Shaping a minibinder against a Clostridiaceae metal uptake regulator

The surface our binder covered was a patch of helices, bordered by loops and strands, where charged side chains lay among aromatic and small polar ones. It belonged to the Fe2+ or Zn2+ uptake regulation protein from Clostridiaceae, or possibly to one domain of it. Every structure and binding effect you will meet here was predicted by computer, and none was measured.

Here was the target: MKAEEYLRQFNIKVTKGRIRVLDCFLEKNSPMTAEELYFILRDEDVKVDLSTIYRTLDVFETKNIVNKIIGENGTFKFILKKNVHKHKIQCSICHKEVEYECPMPQIEEILRKETGFYVTCGDITLEGICHKCKEDKNSNSDNNNNNNNKKK

And here was the starting binder, 71 residues in three helices: RERERERKTEIDKYMYELASEVRKILKEQGNPELMEAFEEILNEIDDDDDDEDDDIVYFSAILHFLLLILQ

Predicted structure:
């Protein structure tokens, strides 16, 4: 998706500065500070003032197209939000599936705080035992068929 | 001079931080009309030129909404 179409999809007024900043994020899927964006654009001979970059990041954050992350030394880093789809967890016993919202934003924050890593890609797959099967397993060591009445 | 450039860089960062606090407080107060008004002002800034009037508009919006919050 081109930067201009991206901005329109999110109801962001299209400006040349906003296009160029968004292009940096689309080309480089990693957290960046405003100053890093400024130097990247300057190296490309794009003259976007640092104040314009901060205002652009403010708009992008407000419209929910970037995440703000606290980096080392308390600096703010920004990365494009990935569209989050719901995940499923399946009971390993009865194979029941339950949907849940993707926890990757929370996991990425934990990893950043605990290890200093900025997750650039990844996904999770979880397996488990549903509440019903967990209760049956704890009480059904003797007889699975007769113990179904204990669920709750 | 280099000191003036460094000072401007810190001012730019500080203004962004103030705008972030304005948005946070407006969200916590549950005032969607003021939040939308602030967001629309920021979105409408036309910053394609090296126009220092854009900095003034940004700062004025931040200050205006801070004053509304403090009422």
């Amino acid at each position: 998706m081109k930067a201009e179409e991206y901005l329109r999809q999110f109801n962001i007024k299209v400006t040349k500065g906003r296009i160029r900043v968004l292009d940096c994020f689309l080309e480089k899927n990693s957290p960046m500070t405003a100053e890093e964006l400024y130097f990247i654009l300057r190296d490309e001979d794009v003259k976007v003032d640092l104040s314009t970059i901060y205002r652009t990041l403010d708009v992008f954050e407000t419209k929910n197209i970037v995440n703000k992350i606290i980096g080392e030394n308390g600096t703010f880093k920004f990365i494009l939000k990935k569209n989050v789809h719901k995940h499923k967890i399946q009971c390993s016993i009865c194979h029941k599936e339950v949907e849940y919202e993707c926890p990757m934003p929370q996991i990425e924050e934990i990893l950043r705080k605990e290890t200093g890593f900025y997750v650039t890609c990844g996904d999770i797959t979880l397996e488990g035992i549903c509440h019903k099967c967990k209760e049956d397993k704890n009480s059904n060591s003797d007889n699975n068929n007769n113990n179904n009445n204990k669920k709750k | 001079r280099e000191r003036e450039r460094e000072r401007k860089t810190e001012i730019d960062k500080y203004m962004y931080e103030l705008a972030s606090e304005v948005r946070k407080i407006l969200k916590e107060q549950g005032n969607p009309e003021l939040m939308e008004a602030f967001e629309e002002i920021l979105n409408e800034i036309d910053d394609d030129d090296d126009d220092e009037d854009d900095d003034i508009v940004y700062f004025s919006a931040i200050l205006h909404f801070l004053l509304l919050i403090l009422q």

Each mutant was built on the best design so far, which we'll call the template. Residues belong to the binder unless I assign them to the target.

We began with E39R, N43K and D47E. E39 rested on target T62, and D47 on target T52. N43, in helix 2, hydrogen-bonded to target R18 and the backbone of target N11 and K13. With these mutations, predicted binding was far weaker, and we kept the template. No reliable bound arrangement emerged. Lysine probably could not reproduce the asparagine's hydrogen bonds, though any of the three changes could have contributed.

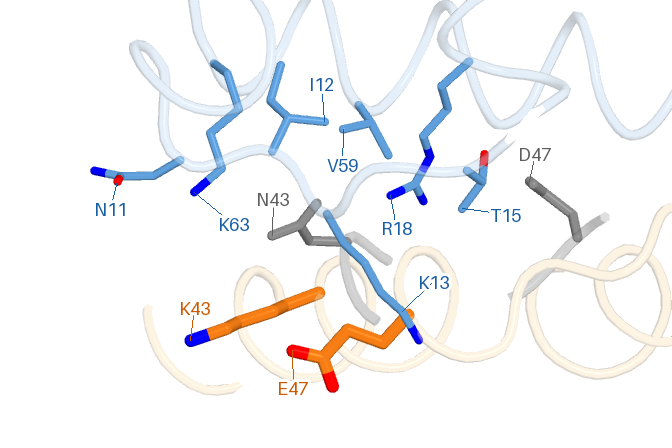
N43K and D47E laid onto the template's pose near target N11, K13 and R18, with old side chains gray, new ones orange and target residues blue. Dashes in these pictures mark polar contacts in a single prediction; some don't hold up in repeat predictions, and the text doesn't count them.

Next, E39N replaced the helix 2 glutamate lying against target T62. This was predicted to benefit binding, and it became the template. Asparagine kept that contact, Y16 gained a hydrogen bond to target K68, and R23 lost its bonds to target E61 and T62. Those trades didn't clearly explain the gain.

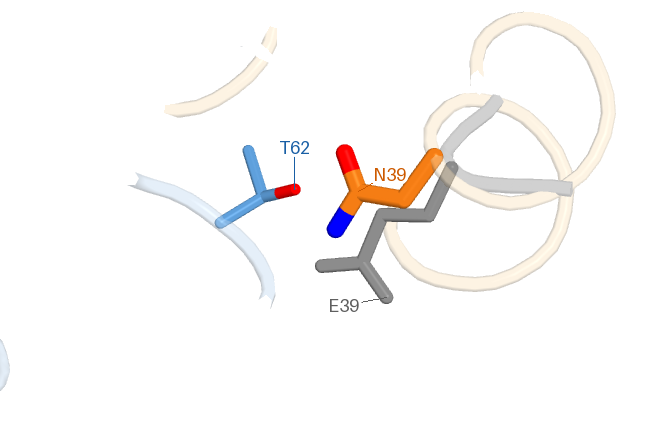
E39N beside target T62.

Then came D12Y, D51A and D55N. D12, in helix 1, touched target S51 and Y54. In helix 3, D51 had no steady partner and D55 formed a salt bridge with target R55. The trio improved computed binding and was carried forward. Y12 additionally reached target L50, A51 met target D49, and N55 hydrogen-bonded to target S51 and R55. More buried surface and less negative charge near target D49 may both have helped.

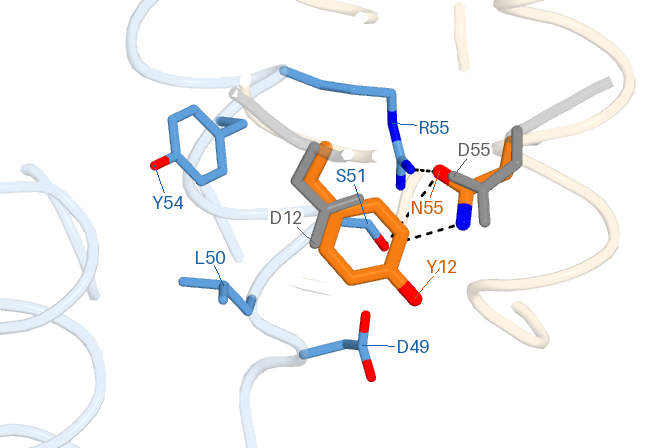
D12Y and D55N with target D49, L50, S51, Y54 and R55.

I11Q, S20M and H64K changed residues with little hold on the target; only S20 grazed target D58. Here the modelled binder held on far less tightly, so the template stayed. None of the new residues found a steady partner, the binder shifted, and T9 and Y12 left target L50. Perhaps polar replacements at 11 and 64 disturbed the binder's own packing.

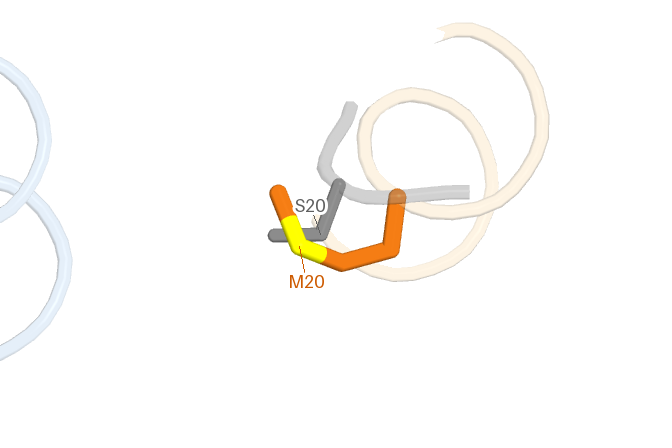
S20M, with the template laid onto the mutant's pose and no target residue close enough to draw.

Y12R, Y16K and D48M came next. Y12 covered target L50, S51 and Y54, while Y16 nestled among target Y54, D58, K68, F76 and F78 and hydrogen-bonded to target E61 and K68. Loop residue D48 brushed target K16. The set was predicted to be highly detrimental, and we dropped it. No dependable complex was found, plausibly because flexible, charged chains were poor substitutes for two rings on a partly greasy surface.

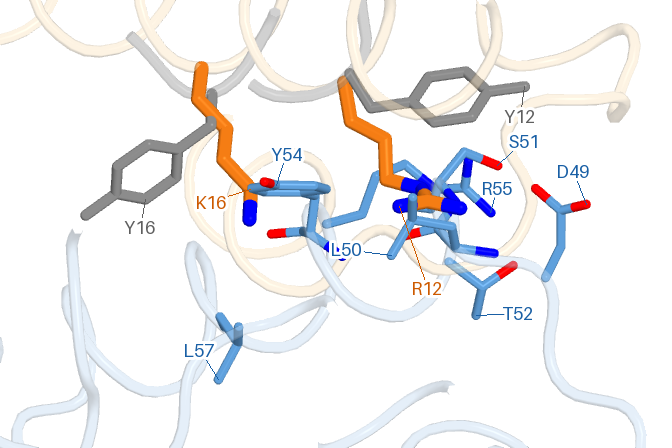
Y12R and Y16K laid onto the template's pose near target L50, S51, Y54 and R55.

Now consider E44M, D54Q and N55K. The backbone of E44 bonded to target K13, D54 paired with target R55, and N55 bonded to target S51 and R55. These mutations badly impaired computed binding and were set aside. M44 kept the backbone bond and K55 paired with target D49, but Q54 hardly reached target R55. Removing that arginine's partners while putting a positive charge beside it was a likely cost.

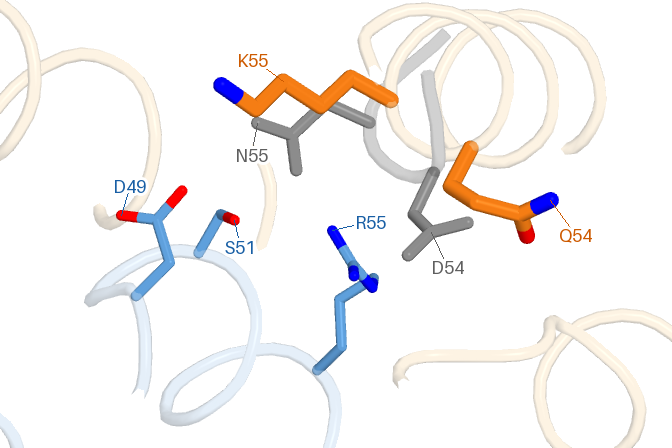
D54Q and N55K with target D49, S51 and R55.

E10I altered a helix 1 position with no steady target contact. With it, predicted binding was about as tight, and the template stood. Isoleucine found no partner either, and the contacts that shuffled elsewhere apparently balanced out.

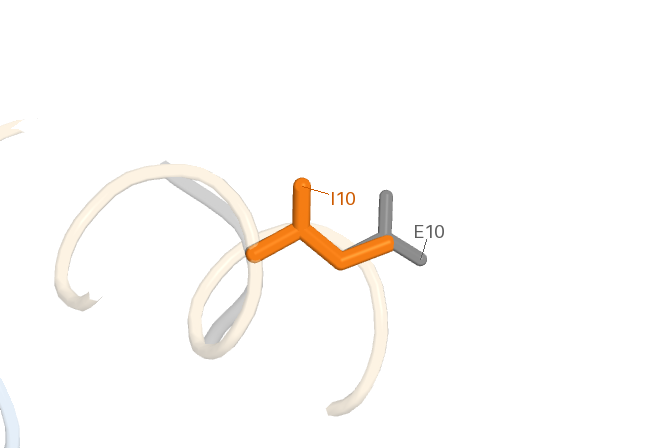
E10I, with no target residue close enough to draw.

We moved on to R1G, T9R and A19S. R1 had no lasting contact, T9 leaned on target E35 and L50, and A19 skimmed target D58. This combination was predicted to be beneficial and became the template. R9 added a salt bridge to target E35, S19 hydrogen-bonded to target D58, and R23 regained its bridge to target E61. Better pairing with the target's acids was a plausible reason, though no mutation was tested alone.

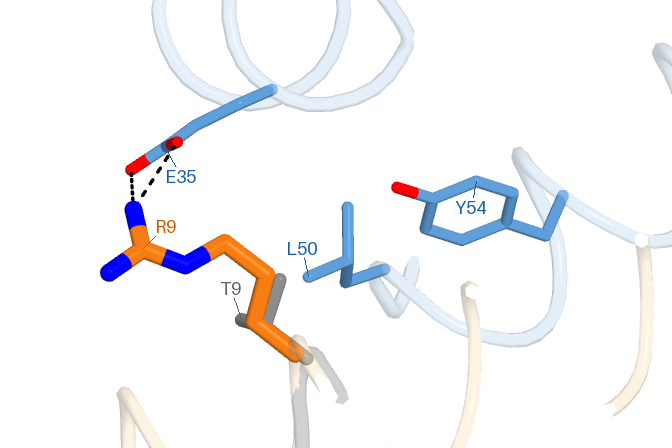
T9R with target E35, L50 and Y54.

K13R, S19R and E44R placed arginine at three sites. Binder K13 had lain on target Y54, S19 had bonded to target D58, and E44 had held target K13 through its backbone. Computed binding suffered greatly, so we kept the template. No convincing pose remained. Arginine may have been too bulky at 19, or unwelcome at 44 beside a target lysine.

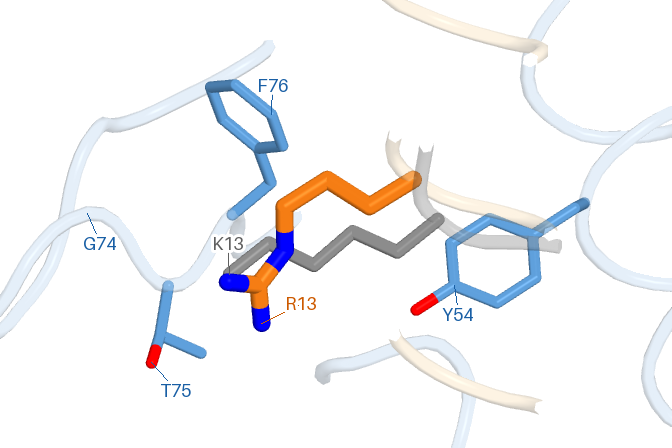
K13R near target Y54, G74, T75 and F76.

Then we had Y12N, K13E and Y58M. Y12 and binder K13 both pressed on target Y54, while Y58, in helix 3, lay along target R55 and hydrogen-bonded to target D58. The mutant appeared far weaker in the prediction and was discarded. E13 gained a hydrogen bond to target Y54, but N12 missed target L50, and M58 only grazed the tyrosine's former partners. Losing two broad rings probably outweighed the new bond.

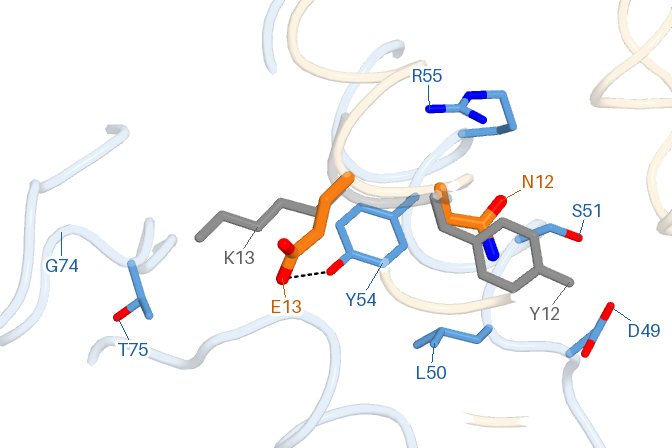
Y12N and K13E near target L50, S51 and Y54.

R9F, D46P and D47P followed. R9 paired with target E35. In the loop, D46 brushed target K13 and T15, while D47 touched target T15 and T52 and paired with target R18. The changes were predicted to be strongly detrimental and were not kept. F9 spread onto target Y38 and F39, but both salt bridges vanished, along with E44's backbone bond and N43's packing. Consecutive prolines may have distorted the loop and the adjoining end of helix 2.

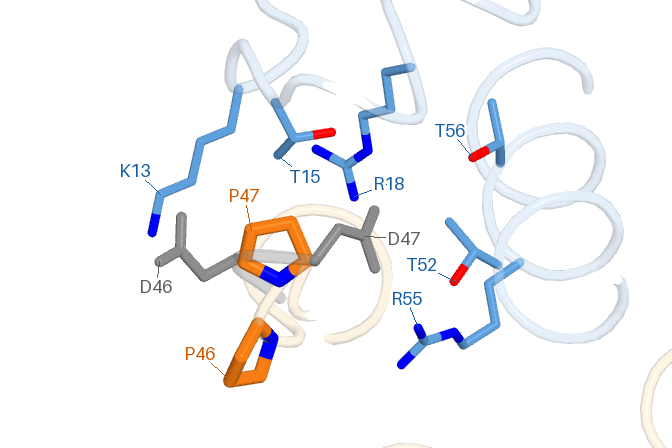
D46P and D47P near target K13, T15, R18 and R55.

S20M returned by itself, where the serine now only skirted target E61 and K68. It scarcely moved computed binding, and the template remained. Methionine settled against target K68 and F76, so extra contact did not guarantee a gain. This also suggested that I11Q or H64K lay behind the earlier loss, although the template had since changed.

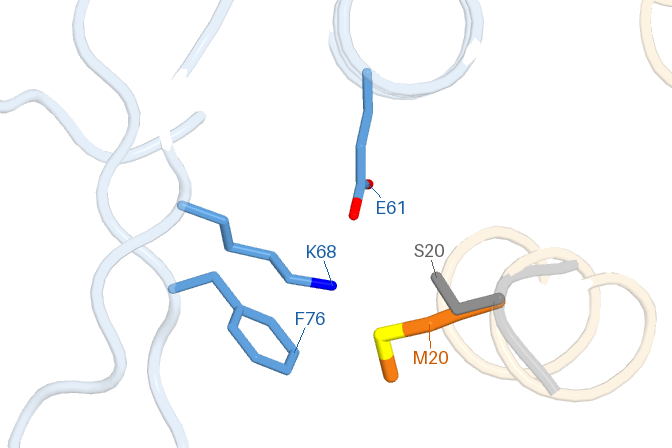
S20M with target E61, K68 and F76.

Next were R9K, E17K and E44Y. R9 engaged target E35 and L50, E17 rested on target F76, and E44 made its backbone bond to target K13. With these, modelled binding was about equally tight, so nothing was adopted. K9 kept only target L50, K17 stayed on target F76, and Y44 lay against target K13, whose backbone-bond partner was now D46. The bridge to target E35 thus looked dispensable, at least in this combination.

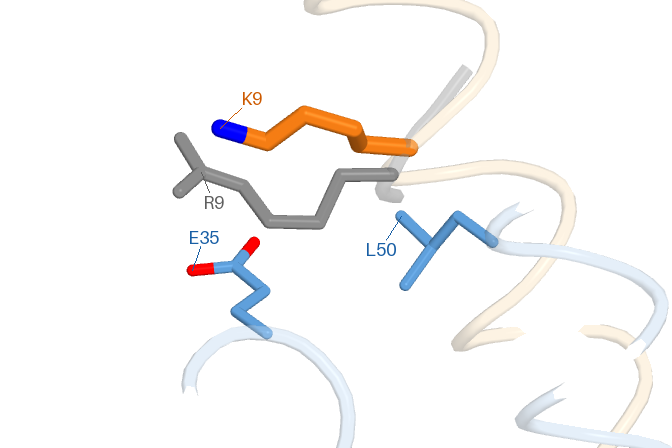
R9K with target E35 and L50.

E28S shortened a helix 1 residue that had no steady target partner. It was predicted to be neutral, leaving the template in place. Serine made no contact either, which probably explained the indifference.

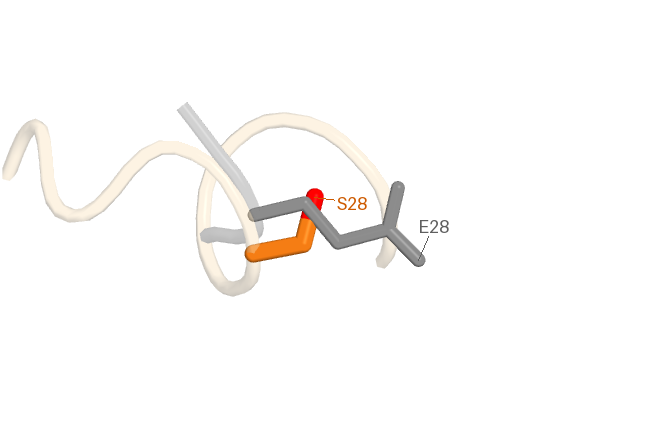
E28S, with no target residue near enough to show.

L67S replaced a helix 3 leucine that also lay outside the interface. Computed binding hardly moved, and we kept the template. Serine stayed clear of the target, though this told us little about the binder's stability.

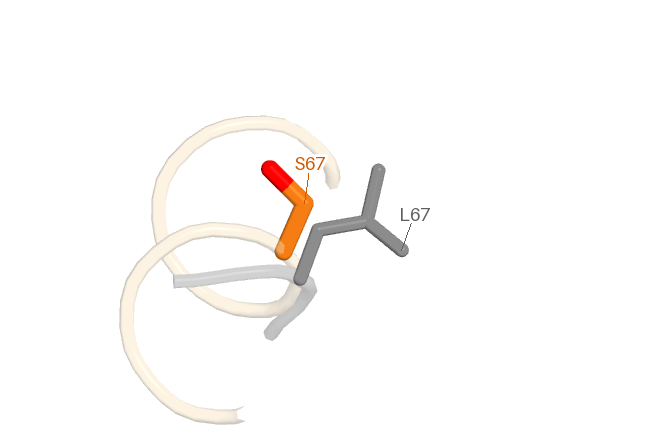
L67S, with no target residue within drawing range.

E36Q removed a charge from helix 2, at a site without lasting target contact. The mutant appeared just as tight in the prediction and was not adopted. Glutamine likewise found no partner, so that charge seemed unimportant.

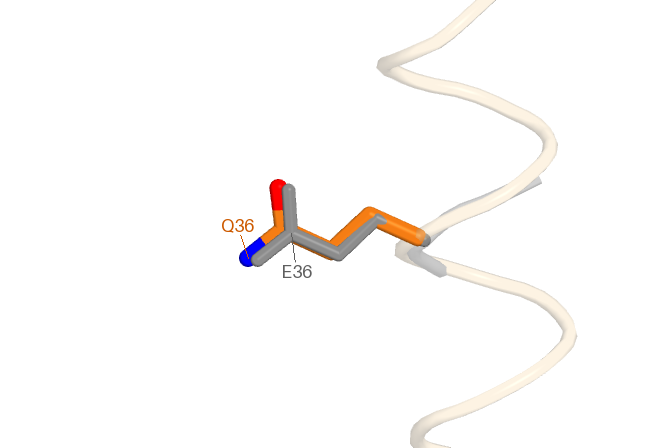
E36Q, with no target residue close enough to show.

D47Y exchanged the loop aspartate that touched target T15 and T52 and paired with target R18. Its predicted effect was neutral, and the template stood. Tyrosine merely brushed target K13, but D46 gained a backbone bond to that lysine and a salt bridge to target R55. The neighboring acid may have compensated.

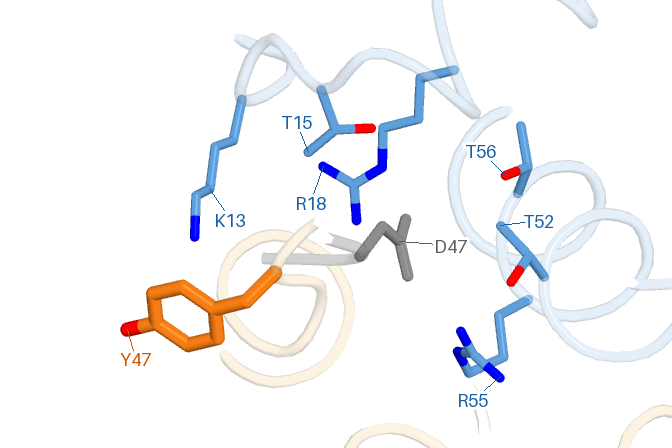
D47Y near target K13, T15, R18, T52 and R55.

The best design therefore carried R1G, T9R, D12Y, A19S, E39N, D51A and D55N. It was predicted to bind far better than the start, with a confidently modelled interface.

Here was its sequence: GERERERKREIYKYMYELSSEVRKILKEQGNPELMEAFNEILNEIDDDDDAEDDNIVYFSAILHFLLLILQ

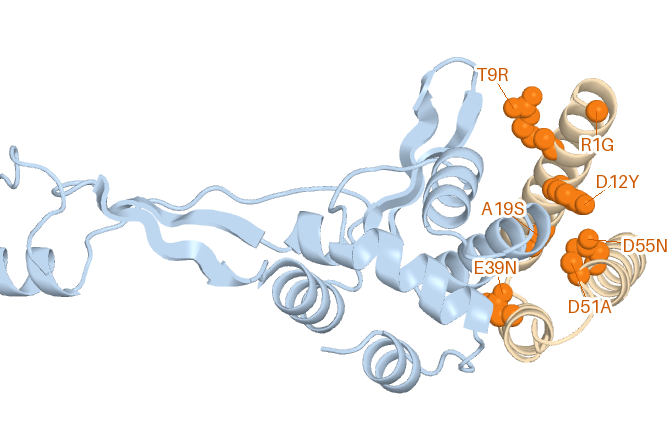
The whole final complex, with the target pale blue, the binder pale orange and side chains that differ from the start as orange spheres.

So what did this target want? On helix 1, the predictions favored tyrosines at 12 and 16 over target L50, Y54, F76 and F78, with small, polar S19 and positive R23 addressing target D58 and E61. Position 9 accepted arginine or lysine against target L50. On helix 2, they favored asparagine at 39 beside target T62, and at 43, where it joined the nearby backbone in holding target N11, K13 and R18. On helix 3, they favored acidic D54, neutral N55 and aromatic Y58 around target R55, with alanine at 51 beside target D49.

The predictions argued against giving up those tyrosines, putting long positive side chains at 19, 43 or 55, adding paired prolines to the loop, and making 11 and 64 glutamine and lysine. Each of those warnings came from mutations made together, so treat it as an inference about where the trouble lay.